# Mutating an antibody against UPF0297 protein E7606_04065

A tyrosine sits in a short loop between helices of UPF0297 protein E7606_04065, from Eubacteriales, and two heavy-chain loops of our starting antibody fragment meet around it. Every structure and effect here comes from computer prediction rather than measurement.

Target: MFTPNGGKTQPFTIVKDKQVETKQILREVYIALSEKGYNPINQIVGYLLSEDPTYITNYKNARALVRHIDRDELLNELVKNYLGVK

Starting antibody: VH: EVQLVQSGAEVKKPGSSVKVSCKASGYTITKYATHWVRQAPGQGLEWIGEIAPLFDNEKYNQKFKDRATLTVDKSTSTAYMELSSLRSEDTAVYYCARDLDTGGDGGFDVWGQGTLVTVSS VL: DIQMTQSPSSVSASVGDRVTITCKASQSISDGLAWYQQKPGKSPKLLIYKTGNLASGVPSRFSDSGSGTDFTLTISSLQPEDFATYFCQQNYGAVNTFGGGTKVEIK

Predicted starting complex, target first:
Amino acid sequence: MFTPNGGKTQPFTIVKDKQVETKQILREVYIALSEKGYNPINQIVGYLLSEDPTYITNYKNARALVRHIDRDELLNELVKNYLGVK
Amino acid sequence: EVQLVQSGAEVKKPGSSVKVSCKASGYTITKYATHWVRQAPGQGLEWIGEIAPLFDNEKYNQKFKDRATLTVDKSTSTAYMELSSLRSEDTAVYYCARDLDTGGDGGFDVWGQGTLVTVSS
Amino acid sequence: DIQMTQSPSSVSASVGDRVTITCKASQSISDGLAWYQQKPGKSPKLLIYKTGNLASGVPSRFSDSGSGTDFTLTISSLQPEDFATYFCQQNYGAVNTFGGGTKVEIK
């Protein structure tokens, strides 16, 4: 779905879909790690710090899902959100 | 050379505890999950648990959850498995093993030589 | 827990034979299966992990196939050093479990 503000010509940059996709991937990764018996935050943080995808389980294909996330962009967003800046 | 070297054989009485050490060399022990597996005489392999020491992320086979404790000493690159309330059924060779993956999903690519623990009354 | 049923429990074979070993999981484990070789008095040795991935240094005569619940290890041409016991292991669930083993013996 789309049309964020109604405005003008339709940009078909799907920014909402990208952000929704990233959040959904992280949620699925969190659930997979938890079901596999890991501390999900520790494994996700380990991945973000190391770039080693083996921190993320293969269970429910979570390791493959996580490769669709741009790590640099996610870290940038996380820092911005923590600081409350744009 | 990557290797895991375990402590020597132990003979224990029922009701006591045993602590088996597993020293890693040739790699950083905190970069990989370490598993513990046992094999009773003439029998198959039984997984006890796993520790991923970067964040003390432990998993146990429910059968051992109340009696097994897995730890890692980063300063000596040594993993430990402690099993309490020993019974004769705990007589087995105990192995430590490194997971190919840091997250524990790969397979056990490096194994210790095994430690025979005999529990007899 | 996911149970692994391995068959046969033993097989007699000659050098050069094709040997096939099967494992069945009590529920789907996707491709989360590994195979190990163990010789008497020795630690297990990893052969294959995540179904289809040959471990470093393992000869190409070892292969596996399967997905879901039914898995097969194949030794295409048995060599003298291949007489051993073989175990499958699932690492898809929270608790890792092993098959009961298959002893490959000289005929």
């Amino acid at each position: 779905m789309f049309t964020p503000n109604g405005g003008k010509t339709q940009p078909f940059t799907i920014v909402k879909d990208k952000q929704v996709e990233t959040k959904q991937i992280l949620r699925e990764v969190y659930i997979a790690l938890s079901e596999k018996g890991y501390n999900p935050i520790n494994q996700i943080v380990g991945y973000l710090l190391s770039e080693d995808p083996t921190y993320i389980t293969n269970y429910k294909n979570a390791r493959a899902l996580v490769r669709h996330i741009d790590r640099d962009e996610l870290l940038n967003e996380l820092v911005k959100n923590y600081l409350g800046v744009k | 050379e990557v290797q895991l070297v375990q402590s020597g054989a132990e003979v224990k009485k029922p009701g006591s505890s045993v602590k088996v050490s597993c020293k890693a060399s040739g790699y950083t022990i905190t970069k990989y999950a370490t598993h513990w597996v046992r094999q009773a005489p003439g029998q198959g392999l039984e997984w006890i648990g796993e520790i991923a020491p970067l964040f003390d992320n432990e998993k146990y086979n429910q059968k051992f959850k109340d009696r097994a404790t897995l730890t890692v000493d980063k300063s000596t690159s040594t993993a430990y498995m402690e099993l309490s309330s020993l019974r004769s059924e705990d007589t087995a060779v105990y192995y430590c093993a490194r997971d190919l993956d840091t997250g524990g999903d790969g397979g056990f690519d490096v194994w210790g030589q095994g430690t025979l623990v005999t529990v007899s009354s | 827990d996911i149970q692994m049923t391995q068959s046969p429990s033993s097989v007699s074979a000659s050098v050069g034979d094709r040997v096939t070993i099967t494992c069945k999981a009590s529920q789907s484990i996707s491709d989360g299966l590994a195979w190990y070789q163990q010789k008497p008095g020795k630690s297990p040795k990893l052969l294959i992990y995540k179904t289809g991935n040959l471990a470093s240094g393992v000869p190409s005569r070892f292969s596996d196939s399967g997905s879901g619940t039914d898995f097969t290890l194949t030794i295409s041409s048995l060599q003298p050093e291949d007489f051993a016991t073989y175990f499958c292991q699932q690492n898809y669930g929270a608790v890792n479990t092993f098959g009961g083993g298959t002893k490959v013996e000289i005929k």

Numbering runs sequentially along each chain. Antibody residues are marked heavy or light, and all others belong to the target.

## Heavy asparagine 57 to glycine, light glycine 93 to leucine

Heavy Asn57 rests against Tyr38 and hydrogen-bonds to Gln43 and the Asn39 backbone, while light Gly93 grazes Lys36. Do these mutations strengthen or weaken the complex? Neither, in the prediction, so the starting design remains the running best. The asparagine's contacts vanish, but the antibody shifts and heavy Phe55 meets Tyr38 and Gln43, perhaps compensating.

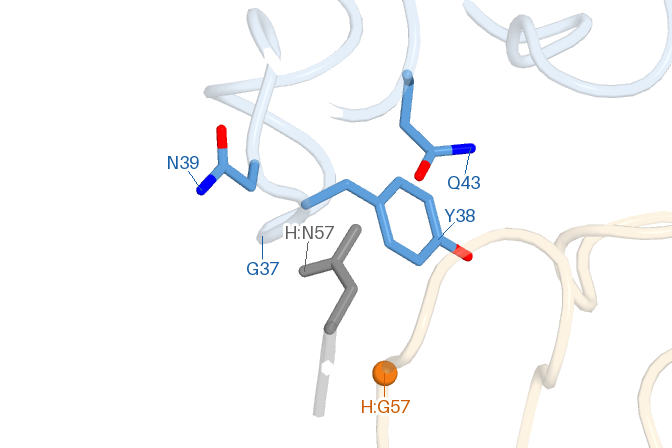
Heavy asparagine 57 to glycine, old residue gray and new orange, with target Tyr38, Asn39 and Gln43 in blue. These views use one predicted model apiece and draw its polar contacts as dashes; the text follows the consensus of the predictions, so the two can differ.

## Heavy asparagine 57 to leucine, light tyrosine 92 to leucine

Alongside heavy Asn57, this mutant replaces light Tyr92, which lies against Tyr59 and hydrogen-bonds to the Lys60 backbone. Does it stick better? No, predicted binding is far worse, with no reliable placement. Since heavy Asn57 was replaceable before, suspicion falls on losing the tyrosine.

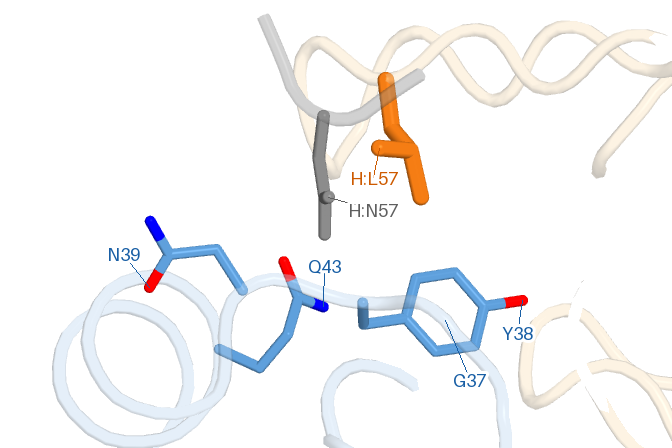
Heavy asparagine 57 to leucine, near Tyr38 and Asn39.

## Heavy lysine 59 to valine, heavy glycine 103 to leucine

Heavy Lys59 hydrogen-bonds to the Lys36 backbone, and heavy Gly103's backbone bonds to Tyr38 and Thr54. Does binding go down? Yes, in the model. Leucine adds packing against Tyr38, Tyr55, Ile56 and Thr57, apparently too little to repay the loss of those hydrogen bonds.

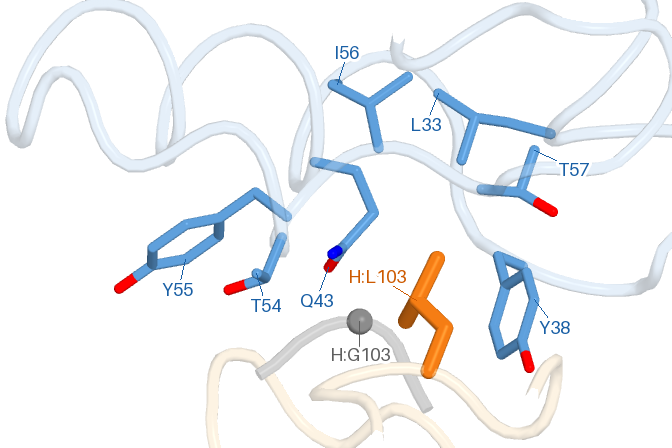
Heavy glycine 103 to leucine, among Tyr38, Thr54 and Tyr55.

## Heavy glycine 104 to valine, heavy aspartate 105 to serine

Heavy Gly104 brushes Tyr38, while heavy Asp105 forms a salt bridge with Lys36 and hydrogen-bonds to Thr57 and Asn58. Is the complex stronger or weaker? It is predicted to be much weaker, its geometry uncertain. Serine lacks the charge, and valine may strain the loop.

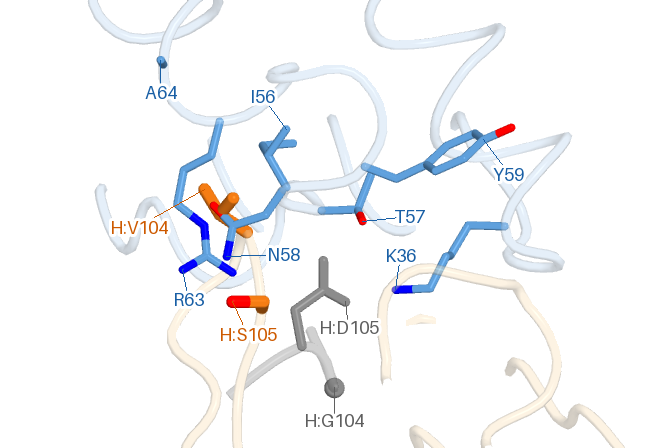
Heavy glycine 104 to valine and aspartate 105 to serine, overlaid on the earlier pose near Lys36 and Thr57.

## Heavy threonine 102 to glutamate, light glycine 93 to serine

Heavy Thr102 touches Tyr55 and hydrogen-bonds to Asp52 and Thr54; light Gly93 hardly reaches Lys36. Does the grip improve? No, modelled binding worsens, and no dependable structure emerges. Glutamate may be repelled by the similarly negative Asp52.

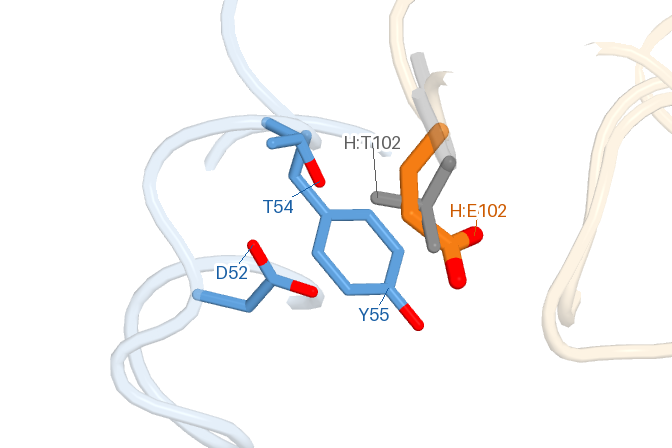
Heavy threonine 102 to glutamate, near Asp52 and Thr54.

## Heavy leucine 54 to phenylalanine, light tyrosine 92 to valine

Heavy Leu54 leans on Tyr55, and light Tyr92 on Tyr59. Does affinity fall? Yes, predicted affinity falls sharply, leaving the arrangement unclear. Valine may be too short to replace the tyrosine, though either mutation could be responsible.

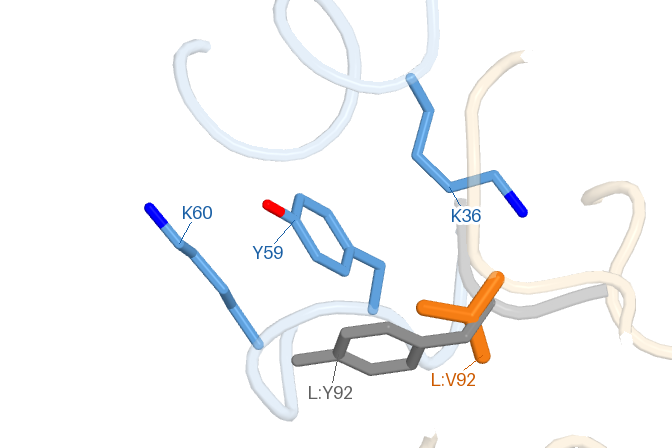
Light tyrosine 92 to valine, near Tyr59 and Lys60.

## Heavy glycine 103 to tyrosine, light tyrosine 92 to phenylalanine

Heavy Gly103 bonds to Tyr38 and Thr54, and light Tyr92 to the Lys60 backbone. Does the complex tighten or loosen? The computed complex loosens greatly and cannot be placed with confidence. A ring may overcrowd the glycine's spot, and phenylalanine lacks tyrosine's hydrogen-bonding hydroxyl.

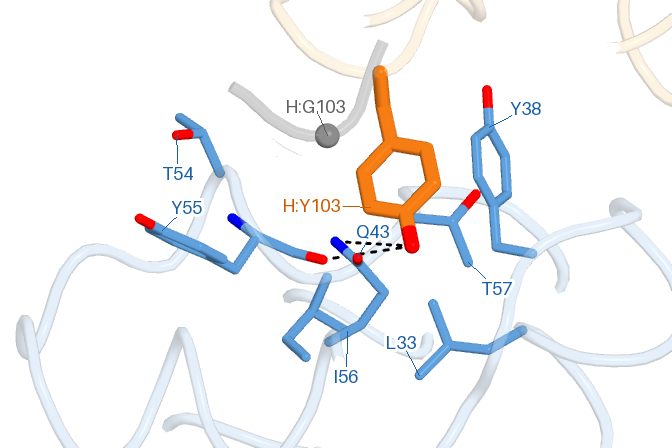
Heavy glycine 103 to tyrosine, among Tyr38, Thr54 and Tyr55.

## Heavy lysine 59 to threonine, heavy aspartate 101 to serine

Heavy Lys59 lies along Gly37 and Tyr38, and heavy Asp101 pairs with positively charged Arg63. Does this mutant hold on better? No, it is expected to bind far worse. Its contacts are uncertain, but losing the salt bridge or the lysine's reach could explain that.

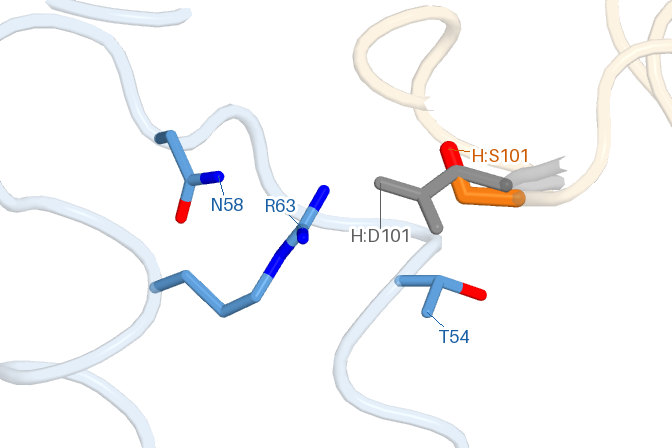
Heavy aspartate 101 to serine, near Thr54 and Arg63.

## Heavy asparagine 57 to phenylalanine, heavy glycine 104 to leucine

Both original residues border Tyr38, the glycine only just. Does binding drop? Yes, the prediction drops steeply and offers no convincing fit. As with valine earlier, the loop may need glycine's small size or flexibility at heavy 104.

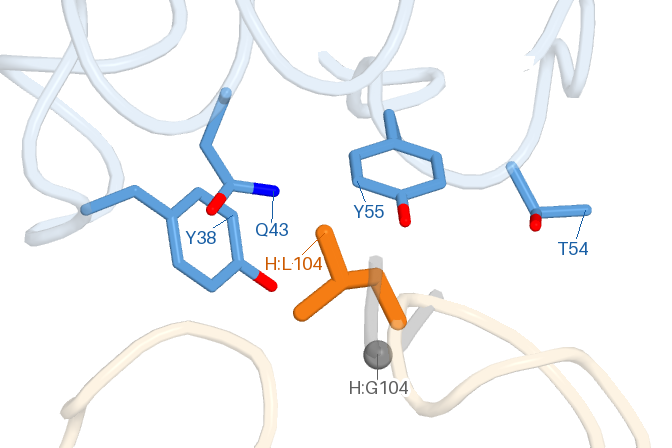
Heavy glycine 104 to leucine, near Tyr38 and Tyr55.

## Heavy alanine 52 to leucine, heavy glycine 103 to alanine

Heavy Ala52 makes no lasting contact, while heavy Gly103 bonds to Tyr38 and Thr54. Do the mutations strengthen or weaken the complex? They strengthen it in the model, making this the running best. Leucine reaches Tyr38, and alanine touches Tyr55 while keeping both backbone bonds. Either may help by adding nonpolar contact without sacrificing those bonds.

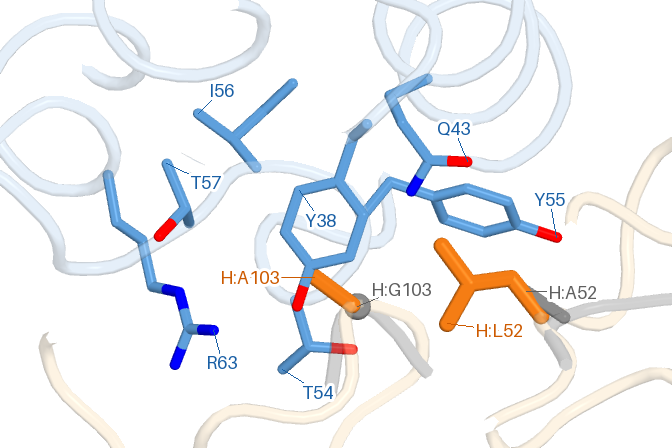
Heavy alanine 52 to leucine and glycine 103 to alanine, near Tyr38 and Tyr55.

## Heavy threonine 102 to leucine, heavy alanine 103 to isoleucine

Both residues touch Tyr55 and hydrogen-bond to Thr54. Do larger side chains stick better? No, predicted binding stays about level, and the mutations are dropped. Packing broadens, with isoleucine reaching Ile56 and Thr57, but threonine's side-chain bonds to Asp52 and Thr54 disappear, possibly an even trade.

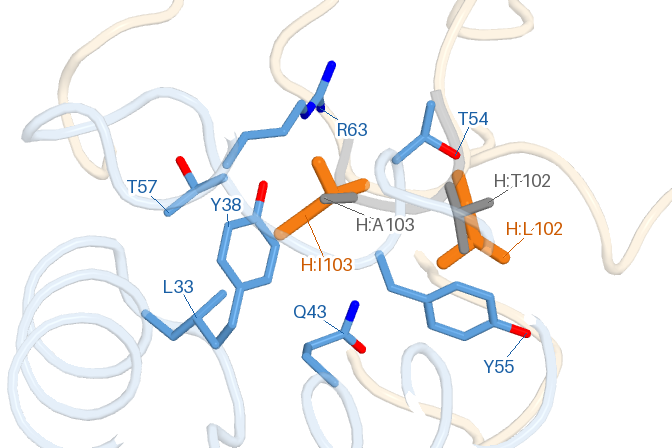
Heavy threonine 102 to leucine and alanine 103 to isoleucine, near Thr54 and Tyr55.

## Heavy leucine 52 to arginine, heavy alanine 103 to serine

Heavy Leu52 sits against Tyr38, and heavy Ala103 against Tyr55. Does affinity decline? Yes, computed affinity does, even though arginine adds a hydrogen bond to Gln43 and serine bonds to Thr54 and Arg63. The contacts do not explain this; pulling polar groups out of water may cost more than they return.

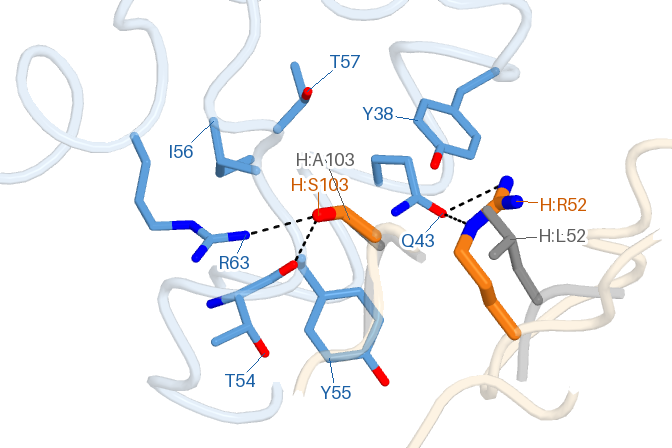
Heavy leucine 52 to arginine and alanine 103 to serine, near Tyr38, Gln43 and Arg63.

## Heavy leucine 52 to alanine, heavy aspartate 105 to glycine

Heavy Leu52 contacts Tyr38, and heavy Asp105 now bridges both Lys36 and Arg63. Is the complex firmer or weaker? Far weaker, by prediction, with no trustworthy structure. The starting design managed with alanine at heavy 52, so the missing aspartate is the likelier cause.

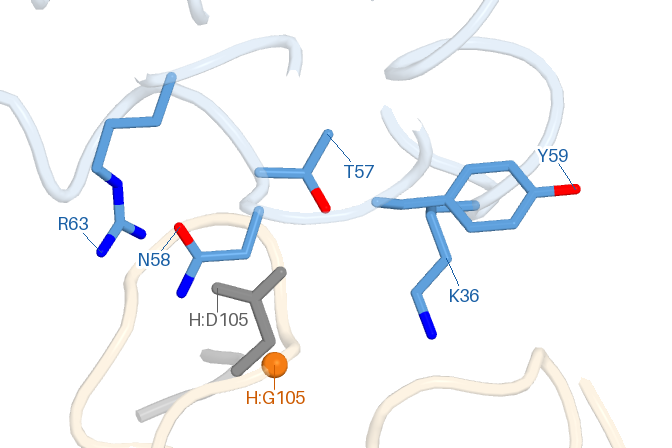
Heavy aspartate 105 to glycine, near Lys36 and Arg63.

## Heavy proline 53 to alanine, heavy threonine 102 to isoleucine

Heavy Pro53 has no consistent target contact, while heavy Thr102 bonds to Asp52 and Thr54. Does binding improve? Yes, predicted binding improves, and this becomes the running best. Isoleucine keeps the Tyr55 contact and holds Thr54 through its backbone, while heavy Gly104 gains a bond to Tyr38. Threonine's hydroxyl seems dispensable, though removing proline may contribute indirectly.

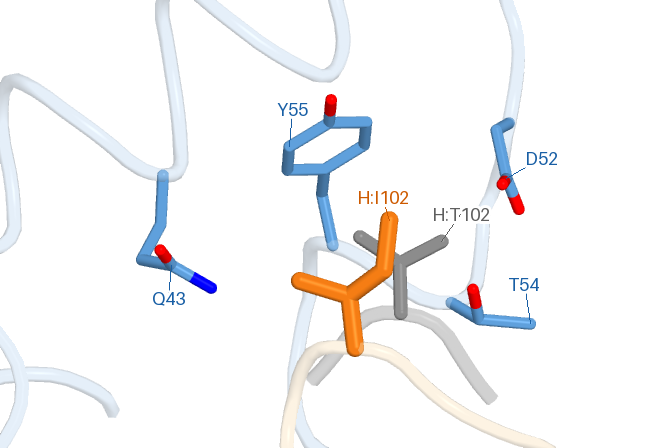
Heavy threonine 102 to isoleucine, near Thr54 and Tyr55.

## Heavy glycine 104 to methionine, light tyrosine 92 to tryptophan

Heavy Gly104 now bonds to Tyr38, and light Tyr92 still engages Tyr59 and Lys60. Does binding go down? Yes, modelled binding plunges, and the docking is uncertain. Added bulk at either position could be responsible.

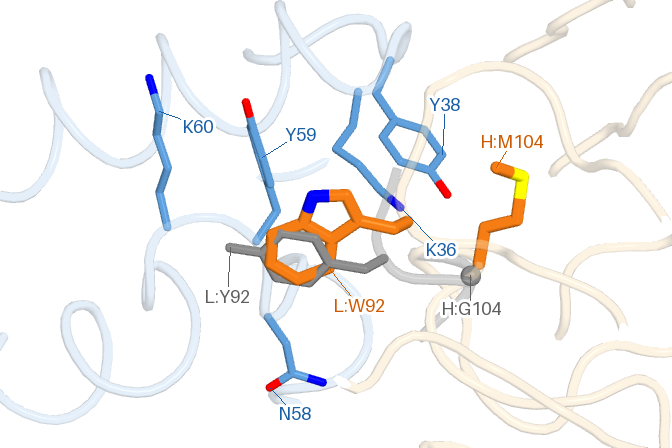
Heavy glycine 104 to methionine and light tyrosine 92 to tryptophan, near Tyr38 and Tyr59.

## Heavy phenylalanine 55 to tryptophan, heavy isoleucine 102 to phenylalanine

Both residues touch the target's Tyr55, and heavy Phe55 also meets Asn42. Does the complex strengthen or weaken? It is predicted to strengthen, giving a new running best. Both new rings keep Tyr55 and reach Gln43, and tryptophan also covers Gly46. Broad aromatic faces probably suit this helical surface, where glycine leaves room.

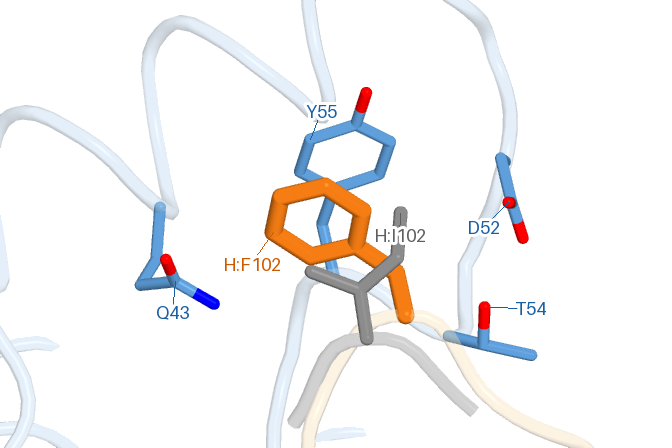
Heavy isoleucine 102 to phenylalanine, near Gln43 and Tyr55.

## Heavy tryptophan 55 to proline, heavy lysine 59 to alanine

Heavy Trp55 covers that helical patch, and heavy Lys59 runs along Lys36, Gly37 and Tyr38. Does the antibody stick better? No, expected binding is far worse, without a credible placement. Both shorter side chains probably surrender packing, and proline may distort the loop.

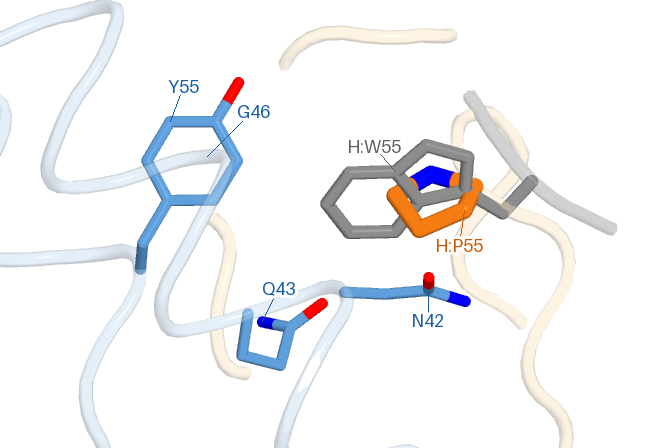
Heavy tryptophan 55 to proline, near Asn42, Gly46 and Tyr55.

## Heavy phenylalanine 102 to leucine, light tyrosine 92 to phenylalanine

Heavy Phe102 presses against Gln43 and Tyr55, while light Tyr92 hydrogen-bonds to Lys36 and Lys60. Does affinity fall? Yes, predicted affinity falls a long way. Light Phe92 keeps Tyr59 but loses both bonds, and heavy Leu102 trades Gln43 packing for a backbone bond. The missing hydroxyl is a plausible culprit, though it is never tested alone.

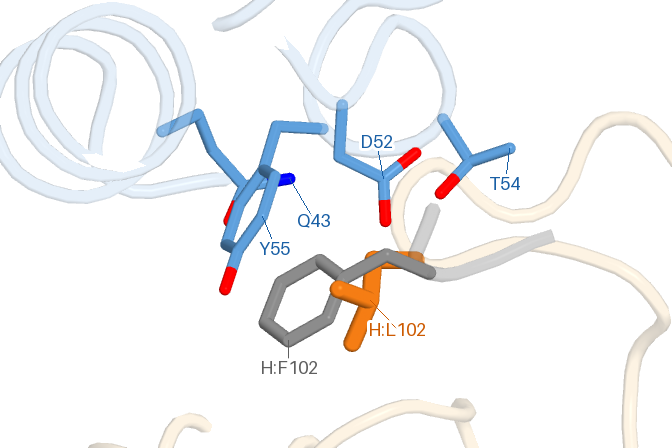
Heavy phenylalanine 102 to leucine, near Gln43 and Tyr55.

## What this target wants

The best design combines heavy Leu52, Ala53, Trp55, Phe102 and Ala103 with the original light chain, and is predicted to bind far better than the start.

Final antibody: VH: EVQLVQSGAEVKKPGSSVKVSCKASGYTITKYATHWVRQAPGQGLEWIGEILALWDNEKYNQKFKDRATLTVDKSTSTAYMELSSLRSEDTAVYYCARDLDFAGDGGFDVWGQGTLVTVSS VL: DIQMTQSPSSVSASVGDRVTITCKASQSISDGLAWYQQKPGKSPKLLIYKTGNLASGVPSRFSDSGSGTDFTLTISSLQPEDFATYFCQQNYGAVNTFGGGTKVEIK

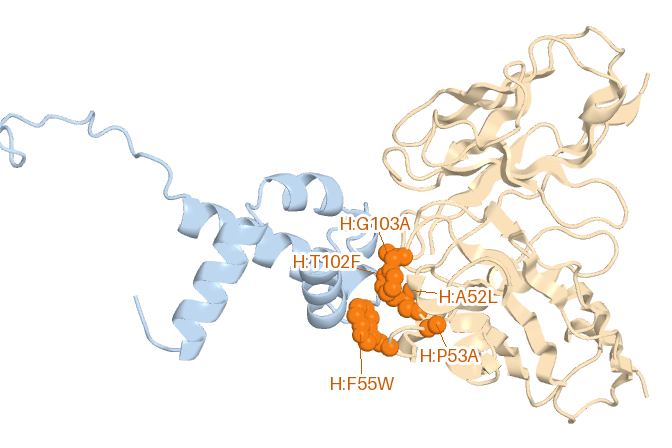
The final complex, target pale blue and antibody pale orange, with mutated side chains as orange spheres.

Because mutations come in pairs, individual roles remain inferences. The predictions favor nonpolar packing around Tyr38 and Tyr55: leucine at heavy 52, aromatic rings at heavy 55 and 102, and alanine at heavy 103, preserving its backbone bond to Thr54. They also favor keeping heavy Asp101 and Asp105 opposite Arg63 and Lys36, heavy Lys59 along the Tyr38 loop, and light Tyr92 against Tyr59 and Lys60.

They discourage adding charge at heavy 52 or 102, and every mutant that replaces heavy Gly104, heavy Asp105 or light Tyr92 is predicted to bind far worse.